The target was dTDP-4-dehydrorhamnose 3,5-epimerase from Flavobacteriaceae, an enzyme of rhamnose biosynthesis. Its site centred on a surface loop running into a strand, with a helix alongside, and the binder was a nanobody.

The target sequence: MQFIETGFKDLWLIEPDIFQDQRGYFFEAFNAKEFKKSTGIDTVFVQQNQSKSTNNVLRGMHLQIGEAAQAKLVHILKGKVLDVVVDLRRGEPTFGNYYSVELSGENQRQLYVPRGMAHGFLVLEEDTLFTYSCDNYYNPQAELTLRYDDSDIQIEWPKLEGLKLSPKDQAGLDLKKVLEKMYG

The starting nanobody: QVQLQESGGGLVQAGGSLRLSCAASGRTSSIYNMGWFRQAPGKEREFVATIKWKSDFTYYTDSVKGRFTISRDNAKNTVYLQMNSLKPDDTAVYYCAAWVIRRGVVVFTSNENYWGQGTQVTVSS

Structure prediction before any mutation:
């Protein structure tokens, strides 16, 4: 496993060592010893989620606040997404910046997202299988949605036409309002 | 590639003011935000302030809030740090930094930080 610094504290891009032959491929998708050694992060994943989405679905930008905050390990089993995170951690020099990366079944890259970052993704292929492991349980009362098109963050999405979003994600809050709910 | 040049440092008495400037050159169309860091003798480099290149969103470290103001002039590709009510603890080398974004299918900003050479600010008591 290769652990790539992103310039955001505790945000890690992880590339697998894929062993491929005529039968298919094998790799260690997660190794807790290597993760702790390379990142210094001691985490326990307690919940794993999976979704299947059609092309042009956009989900996000989500986080849980307070004691319900979640770190996430993101992995695409099949298909392709542009995965995007926004740093909402006060005190970080990257506060208010975003990071984006292509994650796919072809590259098998993973993204470890620390607590305090809003997370979303744009589906780039039909029938994309998106998975992530969390270090804390789902709590809908602690969930906030930052709008995907916030005018201060200005995430550069590869396309804006034909996006499919839930009503909740369409009605996401702007950055100022998210910060008010997070920090008062 | 982006190159950054700081200016405006110097010696000032406590309670005084200085205005730092940072001019960006090269491929500046990709700039996402710019900001300031500082490093005092024997200390690690610390964050001071940032400003979005295409909005008015700013962010400051607690120790400078209310005393320092970051601003920009996009026509000159320049960011400014107005430093008022300076204290001896503000003595440091001040570094300009820029975040840039690459356009494309795969975009990440972690390795696209650019730094200036620094300008010395010394606040005498």
């Amino acid at each position: 496993m290769q652990f790539i610094e992103t310039g955001f504290k505790d945000l890690w891009l992880i590339e697998p060592d894929i062993f491929q032959d005529q039968r298919g491929y094998f790799f260690e998708a997660f190794n807790a010893k290597e993760f702790k050694k390379s990142t210094g992060i001691d985490t326990v994943f307690v919940q794993q989620n999976q979704s299947k989405s059609t092309n042009n679905v956009l989900r996000g930008m989500h986080l849980q606040i307070g004691e319900a905050a979640q770190a996430k390990l993101v992995h695409i089993l099949k298909g392709k997404v542009l995965d995007v995170v926004v740093d909402l951690r006060r005190g970080e020099p990257t506060f208010g910046n975003y990071y984006s990366v292509e994650l796919s079944g072809e590259n098998q890259r993973q993204l470890y997202v620390p607590r305090g970052m809003a997370h979303g993704f744009l589906v780039l292929e039909e029938d994309t299988l998106f998975t992530y492991s969390c270090d804390n349980y789902y709590n809908p009362q602690a969930e906030l949605t930052l709008r995907y098109d916030d005018s201060d963050i200005q995430i550069e999405w590869p396309k804006l036409e034909g996006l499919k979003l839930s009503p909740k994600d369409q009605a996401g809050l702007d950055l100022k309002k998210v910060l008010e709910k997070m920090y008062g | 590639q982006v190159q950054l040049q700081e200016s405006g440092g110097g010696l000032v008495q406590a309670g005084g003011s200085l205005r730092l400037s940072c001019a960006a050159s090269g491929r500046t169309s990709s700039i996402y935000n710019m900001g300031w860091f500082r490093q005092a003798p024997g200390k690690e480099r610390e964050f001071v302030a940032t400003i979005k290149w295409k909005s008015d969103f700013t962010y400051y470290t607690d120790s400078v809030k209310g005393r320092f103001t970051i601003s920009r002039d996009n026509a000159k590709n320049t960011v400014y740090l107005q430093m008022n009510s300076l204290k001896p603890d503000d003595t440091a080398v001040y570094y300009c930094a820029a975040w840039v974004i690459r356009r494309g299918v795969v975009v990440f900003t972690s390795n696209e930080n650019y730094w200036g050479q620094g300008t010395q600010v010394t606040v005498s008591s």

Residues are numbered sequentially along each chain, not by an antibody scheme. Every structure and every change in binding here was computed, and none was measured in the lab.

At the outset, the binder's CDR1 met target G96 to Y98, CDR2 lay against F95, D152 and the helix residues L175 and L179, and CDR3 reached F8, Y98 and E156. Each mutant was built on and compared with the best design so far, which we will call the template.

Upon V105R/N111V, the complex was predicted to form more readily. Binder N111 had only grazed target T6, whereas valine settled against F8 and N97, plausibly a better match for an aromatic neighbour than a polar amide. The new arginine merely brushed target E102, while binder V106 gained a backbone hydrogen bond to that residue. Neither swap was tested alone, and both entered the template.

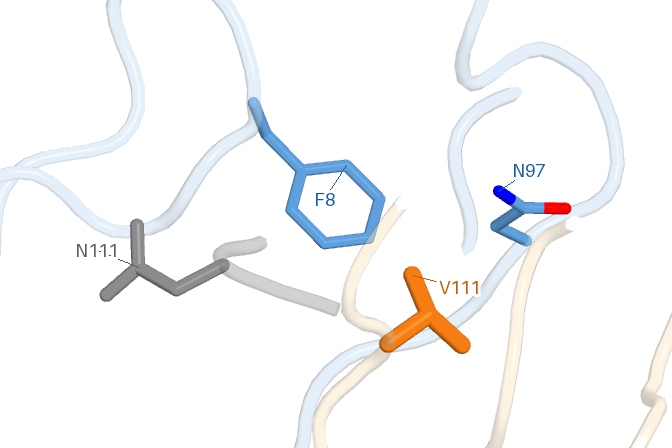
N111V near target F8 and N97, the old binder laid onto the new pose, with the old side chain gray, the new one orange and target residues blue. In every panel, a dashed line is a polar contact in that particular model; some don't hold up in repeat predictions, and the text doesn't count them.

The I101V/R103N mutant was expected to be far less able to bind. Binder position 101 had no steady contact either way, but R103 had formed a salt bridge with target E156, which the shorter, neutral asparagine hardly reached. That lost charge pair may have contributed, as may the loss of binder V106's backbone bond.

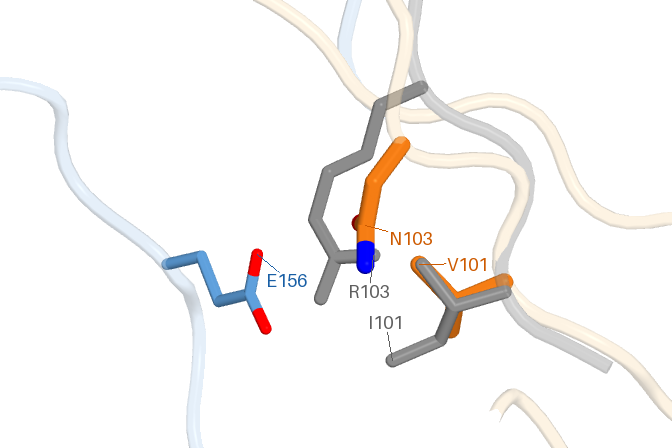
R103N and I101V, with target E156.

R103N/V106K/F108G behaved in the model as a compromised binder. This time binder N103 hydrogen-bonded to target Y98, S100 and E156, though still without a charge pair. K106 traded the backbone bond to target E102 for one to R109, and G108 gave up the phenylalanine's contacts with L82 and P158. The cost could not be assigned to one swap.

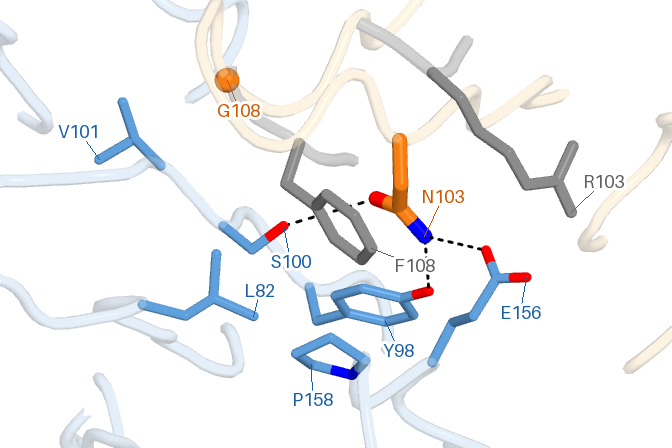
F108G and R103N among target L82, Y98, S100, E156 and P158.

Modelled with the target, Y59R/F108L/S110F seemed a much weaker binder. In the template, binder Y59 had rested on target R90 and F95, F108 on L82, S100 and P158, and S110 on Y99. The mutant could not be placed reliably, so its contacts offered no explanation.

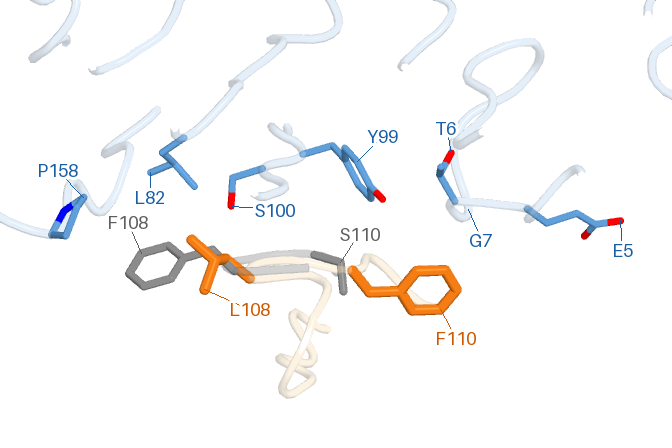
F108L and S110F near target T6, L82, Y99, S100 and P158.

With Y32F/F108I/S110L, the predicted complex formed far less readily. Binder Y32 had hydrogen-bonded to the backbone of target G96 and I153, and phenylalanine lacks the tyrosine hydroxyl. But two CDR3 contact residues changed with it, and again the model found no dependable arrangement to inspect.

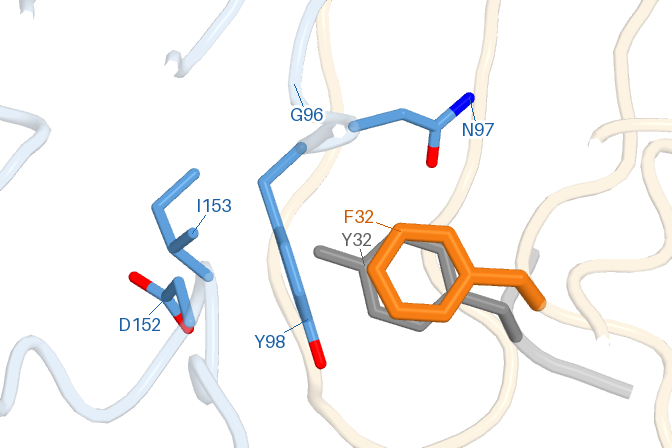
Y32F beside target G96, N97, Y98 and I153.

D56E/R105K/V106A was predicted to leave the nanobody much less able to bind. Binder positions 56 and 105 lost faint contacts with target D152 and E102. A106 made a backbone bond to target R109, but lost the valine's packing there and its backbone bond to E102. These modest changes did not fully explain so large a drop.

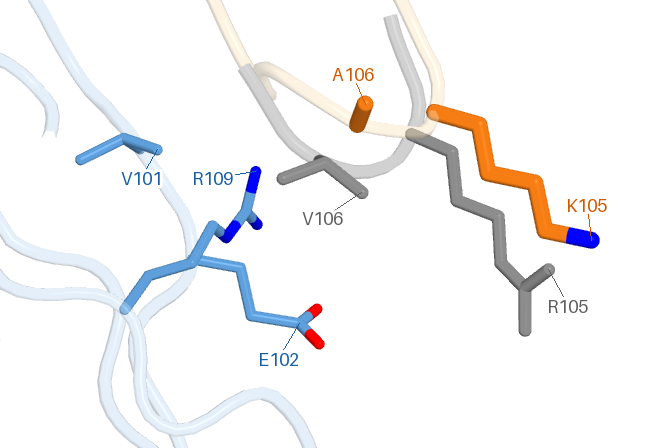
V106A and R105K near target V101, E102 and R109.

R103N/V107G came out of the calculation as a badly compromised binder. It removed both the charge that paired with target E156 and the valine that leaned on target Y99. Glycine may also have loosened CDR3, although the modelled complex was too uncertain to tell.

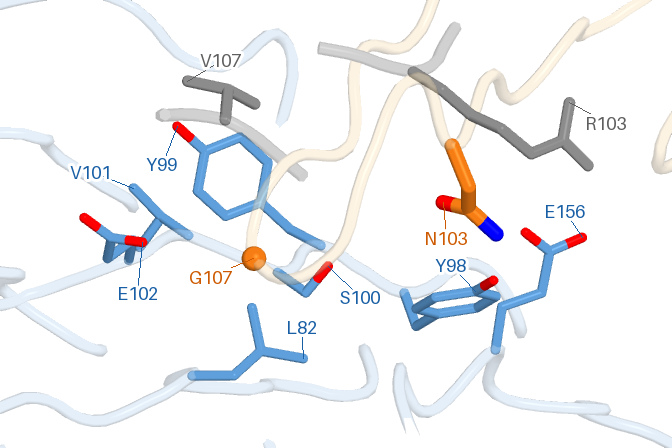
V107G and R103N laid onto the template's pose, near target Y99 and E156.

The modelled W99V/F108G/N113R mutant appeared to be a stronger binder. Binder V99 touched target T94 as well as the tryptophan's partner, P93. R113 hydrogen-bonded to the backbone of target G7 and lay along G7 and T94, where asparagine had made no lasting contact. G108 only skimmed the target strand.

Elsewhere, binder N33, F47 and T50 gained contacts with target P93, R90 and F95, respectively, while Y32 lost its hydrogen bonds. Shedding two large rings may have let the nanobody seat differently, but F108G had also appeared in a losing mutant, and the credit belongs to the combination. All three swaps joined the template.

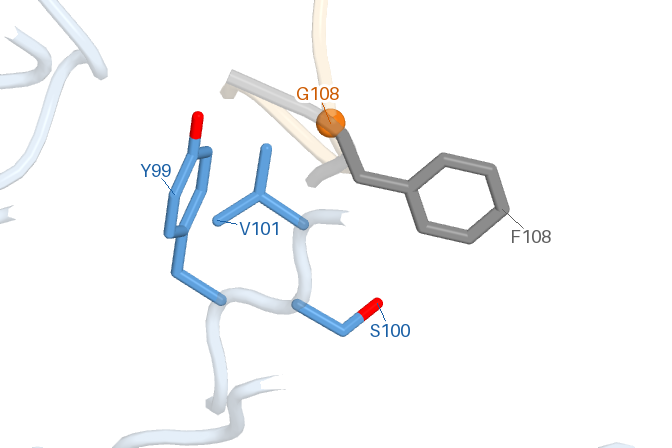
F108G beside target Y99, S100 and V101, with the old binder laid onto the new pose.

Upon F57V/Y59K, computed complex formation became far less favorable. Binder F57 had covered target F95, D152, L175 and L179, while Y59 had hydrogen-bonded to R90 and rested against R90, F95 and L179. No trustworthy pose emerged, but removing both rings presumably left this largely hydrophobic patch poorly covered.

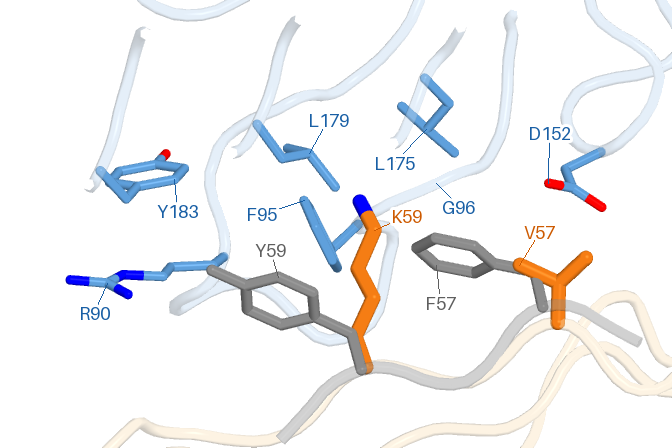
Y59K and F57V laid onto the template's pose, facing target R90, F95, L175 and L179.

The K54Y/G108I mutant was expected to be less able to bind. Binder position 54 only brushed target Q154 with either side chain. I108 gained packing against target Y99 and V101, but its neighbour, binder V107, lost contact with target L13 and R109 and its backbone bond to Y99. Added bulk may have won one contact at the expense of those next door.

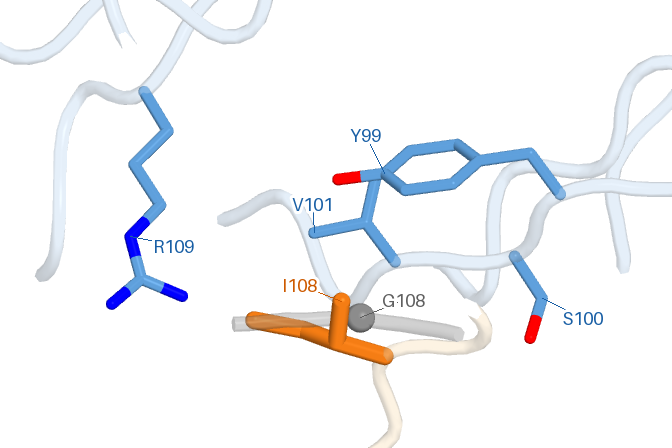
G108I beside target Y99, S100, V101 and R109.

T109V/S110G/V111N behaved as a severely compromised binder in the prediction. Binder T109 had hydrogen-bonded to target S100 through both backbone and side chain, whereas valine, similar in shape but lacking the hydroxyl, scarcely touched it. G110 left target T6, and N111 stayed against F8 but lost the backbone bond to T6. The nanobody moved on the target, suggesting that this stretch had helped to anchor it.

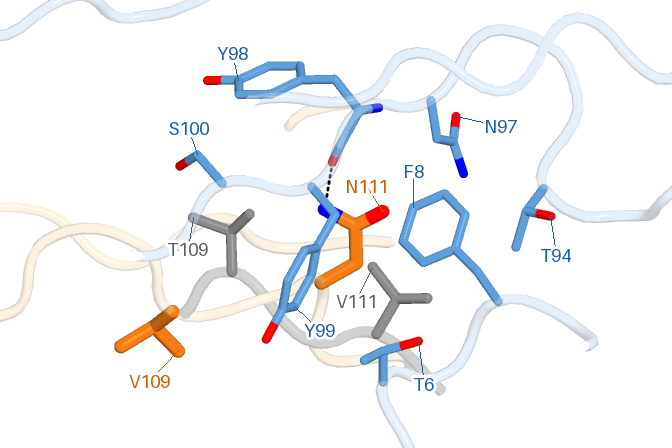
T109V and V111N near target T6, F8 and S100.

In the modelled complex, Y32F/Y59W/T109S looked like a much weaker binder. F32 still touched target N97, and S109 preserved the bonds to S100. W59 kept the tyrosine's packing partners but lost its hydrogen bond to target R90. Binder K52 also lost its bond to N97, and V107 its contact with L13. The swapped residues changed so few contacts that the size of the drop remained partly unexplained.

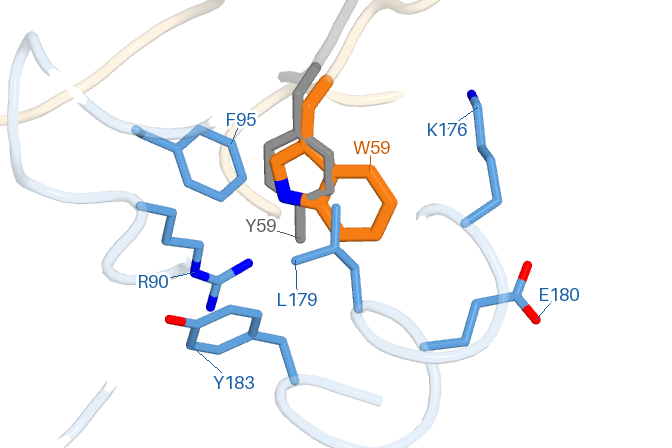
Y59W against target R90, F95 and L179.

With N33Q/Y59R, the complex was predicted to form much less readily. Binder N33 had hydrogen-bonded to target N97 and the P93 backbone, and glutamine, one carbon longer, made neither bond. R59 found the backbone of target R90 and E92 and stayed on F95, but left L179. Binder F47 and T50 lost their contacts too, so the new hydrogen bonds apparently could not make up for the old fit.

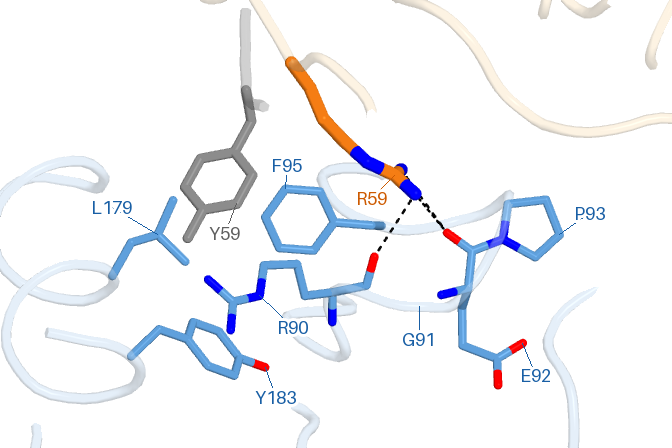
Y59R among target R90, E92, F95 and L179.

Y32F/Y59D/V111S was computed to leave the nanobody far less able to bind. D59 hydrogen-bonded to target S151 and abandoned R90, F95 and L179. S111 moved from target T6, G7 and F8 to Y98, and F32 from N97 to E156. Binder R103 regained its salt bridge with E156, but small polar residues were probably poor substitutes on the two hydrophobic patches.

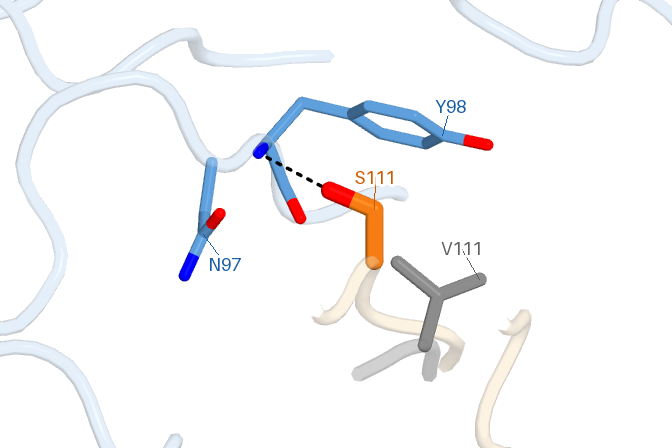
V111S near target N97 and Y98, with the old binder laid onto the new pose.

A97I/S110Y behaved as a poorer binder in the model. Binder I97 made fuller contact with target P93 than alanine had, while Y110 only grazed T6, where serine had sat snugly. Binder Y32 recovered its hydrogen bonds, but N33 lost its bond to P93, K52 its bond to N97, and F47 its contact with R90. The larger side chains may have disturbed the surrounding fit.

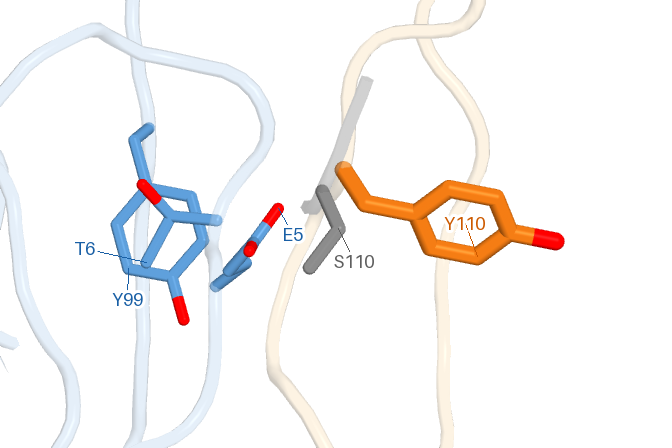
S110Y near target E5, T6 and Y99.

Modelled against the target, T50Q/Y59L seemed a far weaker binder. Q50 replaced the threonine's packing against target F95 with a hydrogen bond to its backbone. L59 still touched F95 but reached neither R90 nor L179, and the nanobody settled in a different position. Hydrophobic character alone seemed insufficient at binder position 59.

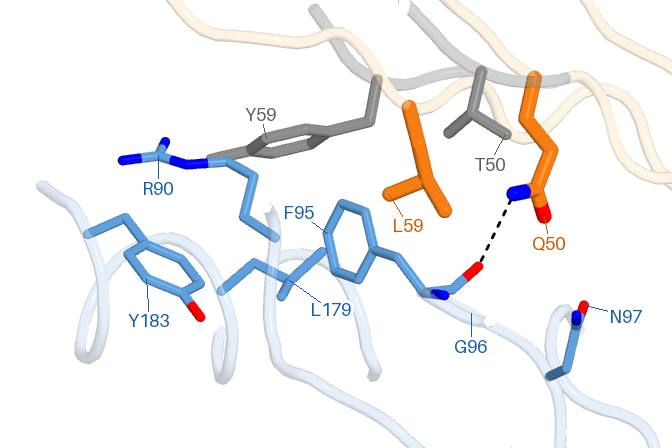
Y59L and T50Q near target R90, F95 and L179.

The best design overall was therefore the template carrying W99V/V105R/F108G/N111V/N113R. It was predicted to bind far better than the starting nanobody, and its interface was modelled with confidence.

Its sequence: QVQLQESGGGLVQAGGSLRLSCAASGRTSSIYNMGWFRQAPGKEREFVATIKWKSDFTYYTDSVKGRFTISRDNAKNTVYLQMNSLKPDDTAVYYCAAVVIRRGRVVGTSVERYWGQGTQVTVSS

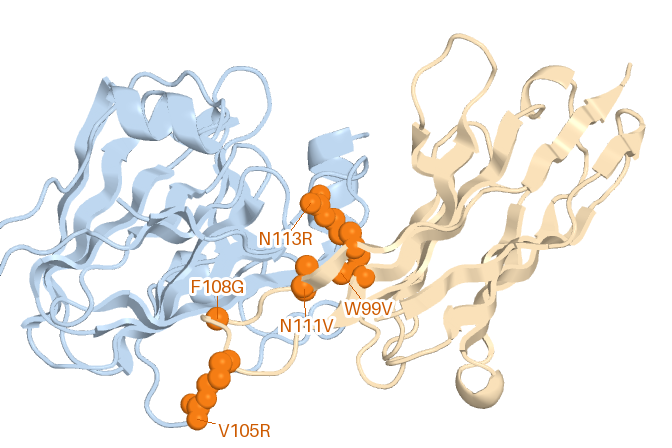
The whole final complex, with the target pale blue, the binder pale orange and side chains that differ from the start shown as orange spheres.

So what did this target want? Swaps always came in groups, which makes these preferences inferences. The predictions favored aromatic cover for target F95, L175 and L179, supplied by binder F57 and Y59. Tyrosine suited position 59 by combining a ring with a hydrogen bond to R90, and every mutant replacing it fared far worse. Around it, binder F47 and D62 met R90 with packing and a salt bridge, and T50 touched F95. Along the same target loop, the predictions favored a short amide at binder 33 and lysine at 52 for hydrogen bonding, with a compact valine at 99 against P93 and T94.

In CDR3, they favored valine at 107 against target L13, a hydroxyl-bearing threonine at 109 opposite S100, a small serine at 110, valine at 111 against F8, and a long arginine at 113 reaching the G7 backbone. The changes to avoid, by these predictions, were stripping the CDR2 rings, adding bulk at 110 or back at 108, and making 111 polar. Mutants carrying Y32F or R103N also always lost ground, though the final contacts did not show why. Above all, the predictions favored preserving the fit of neighbouring residues over gaining a single new contact.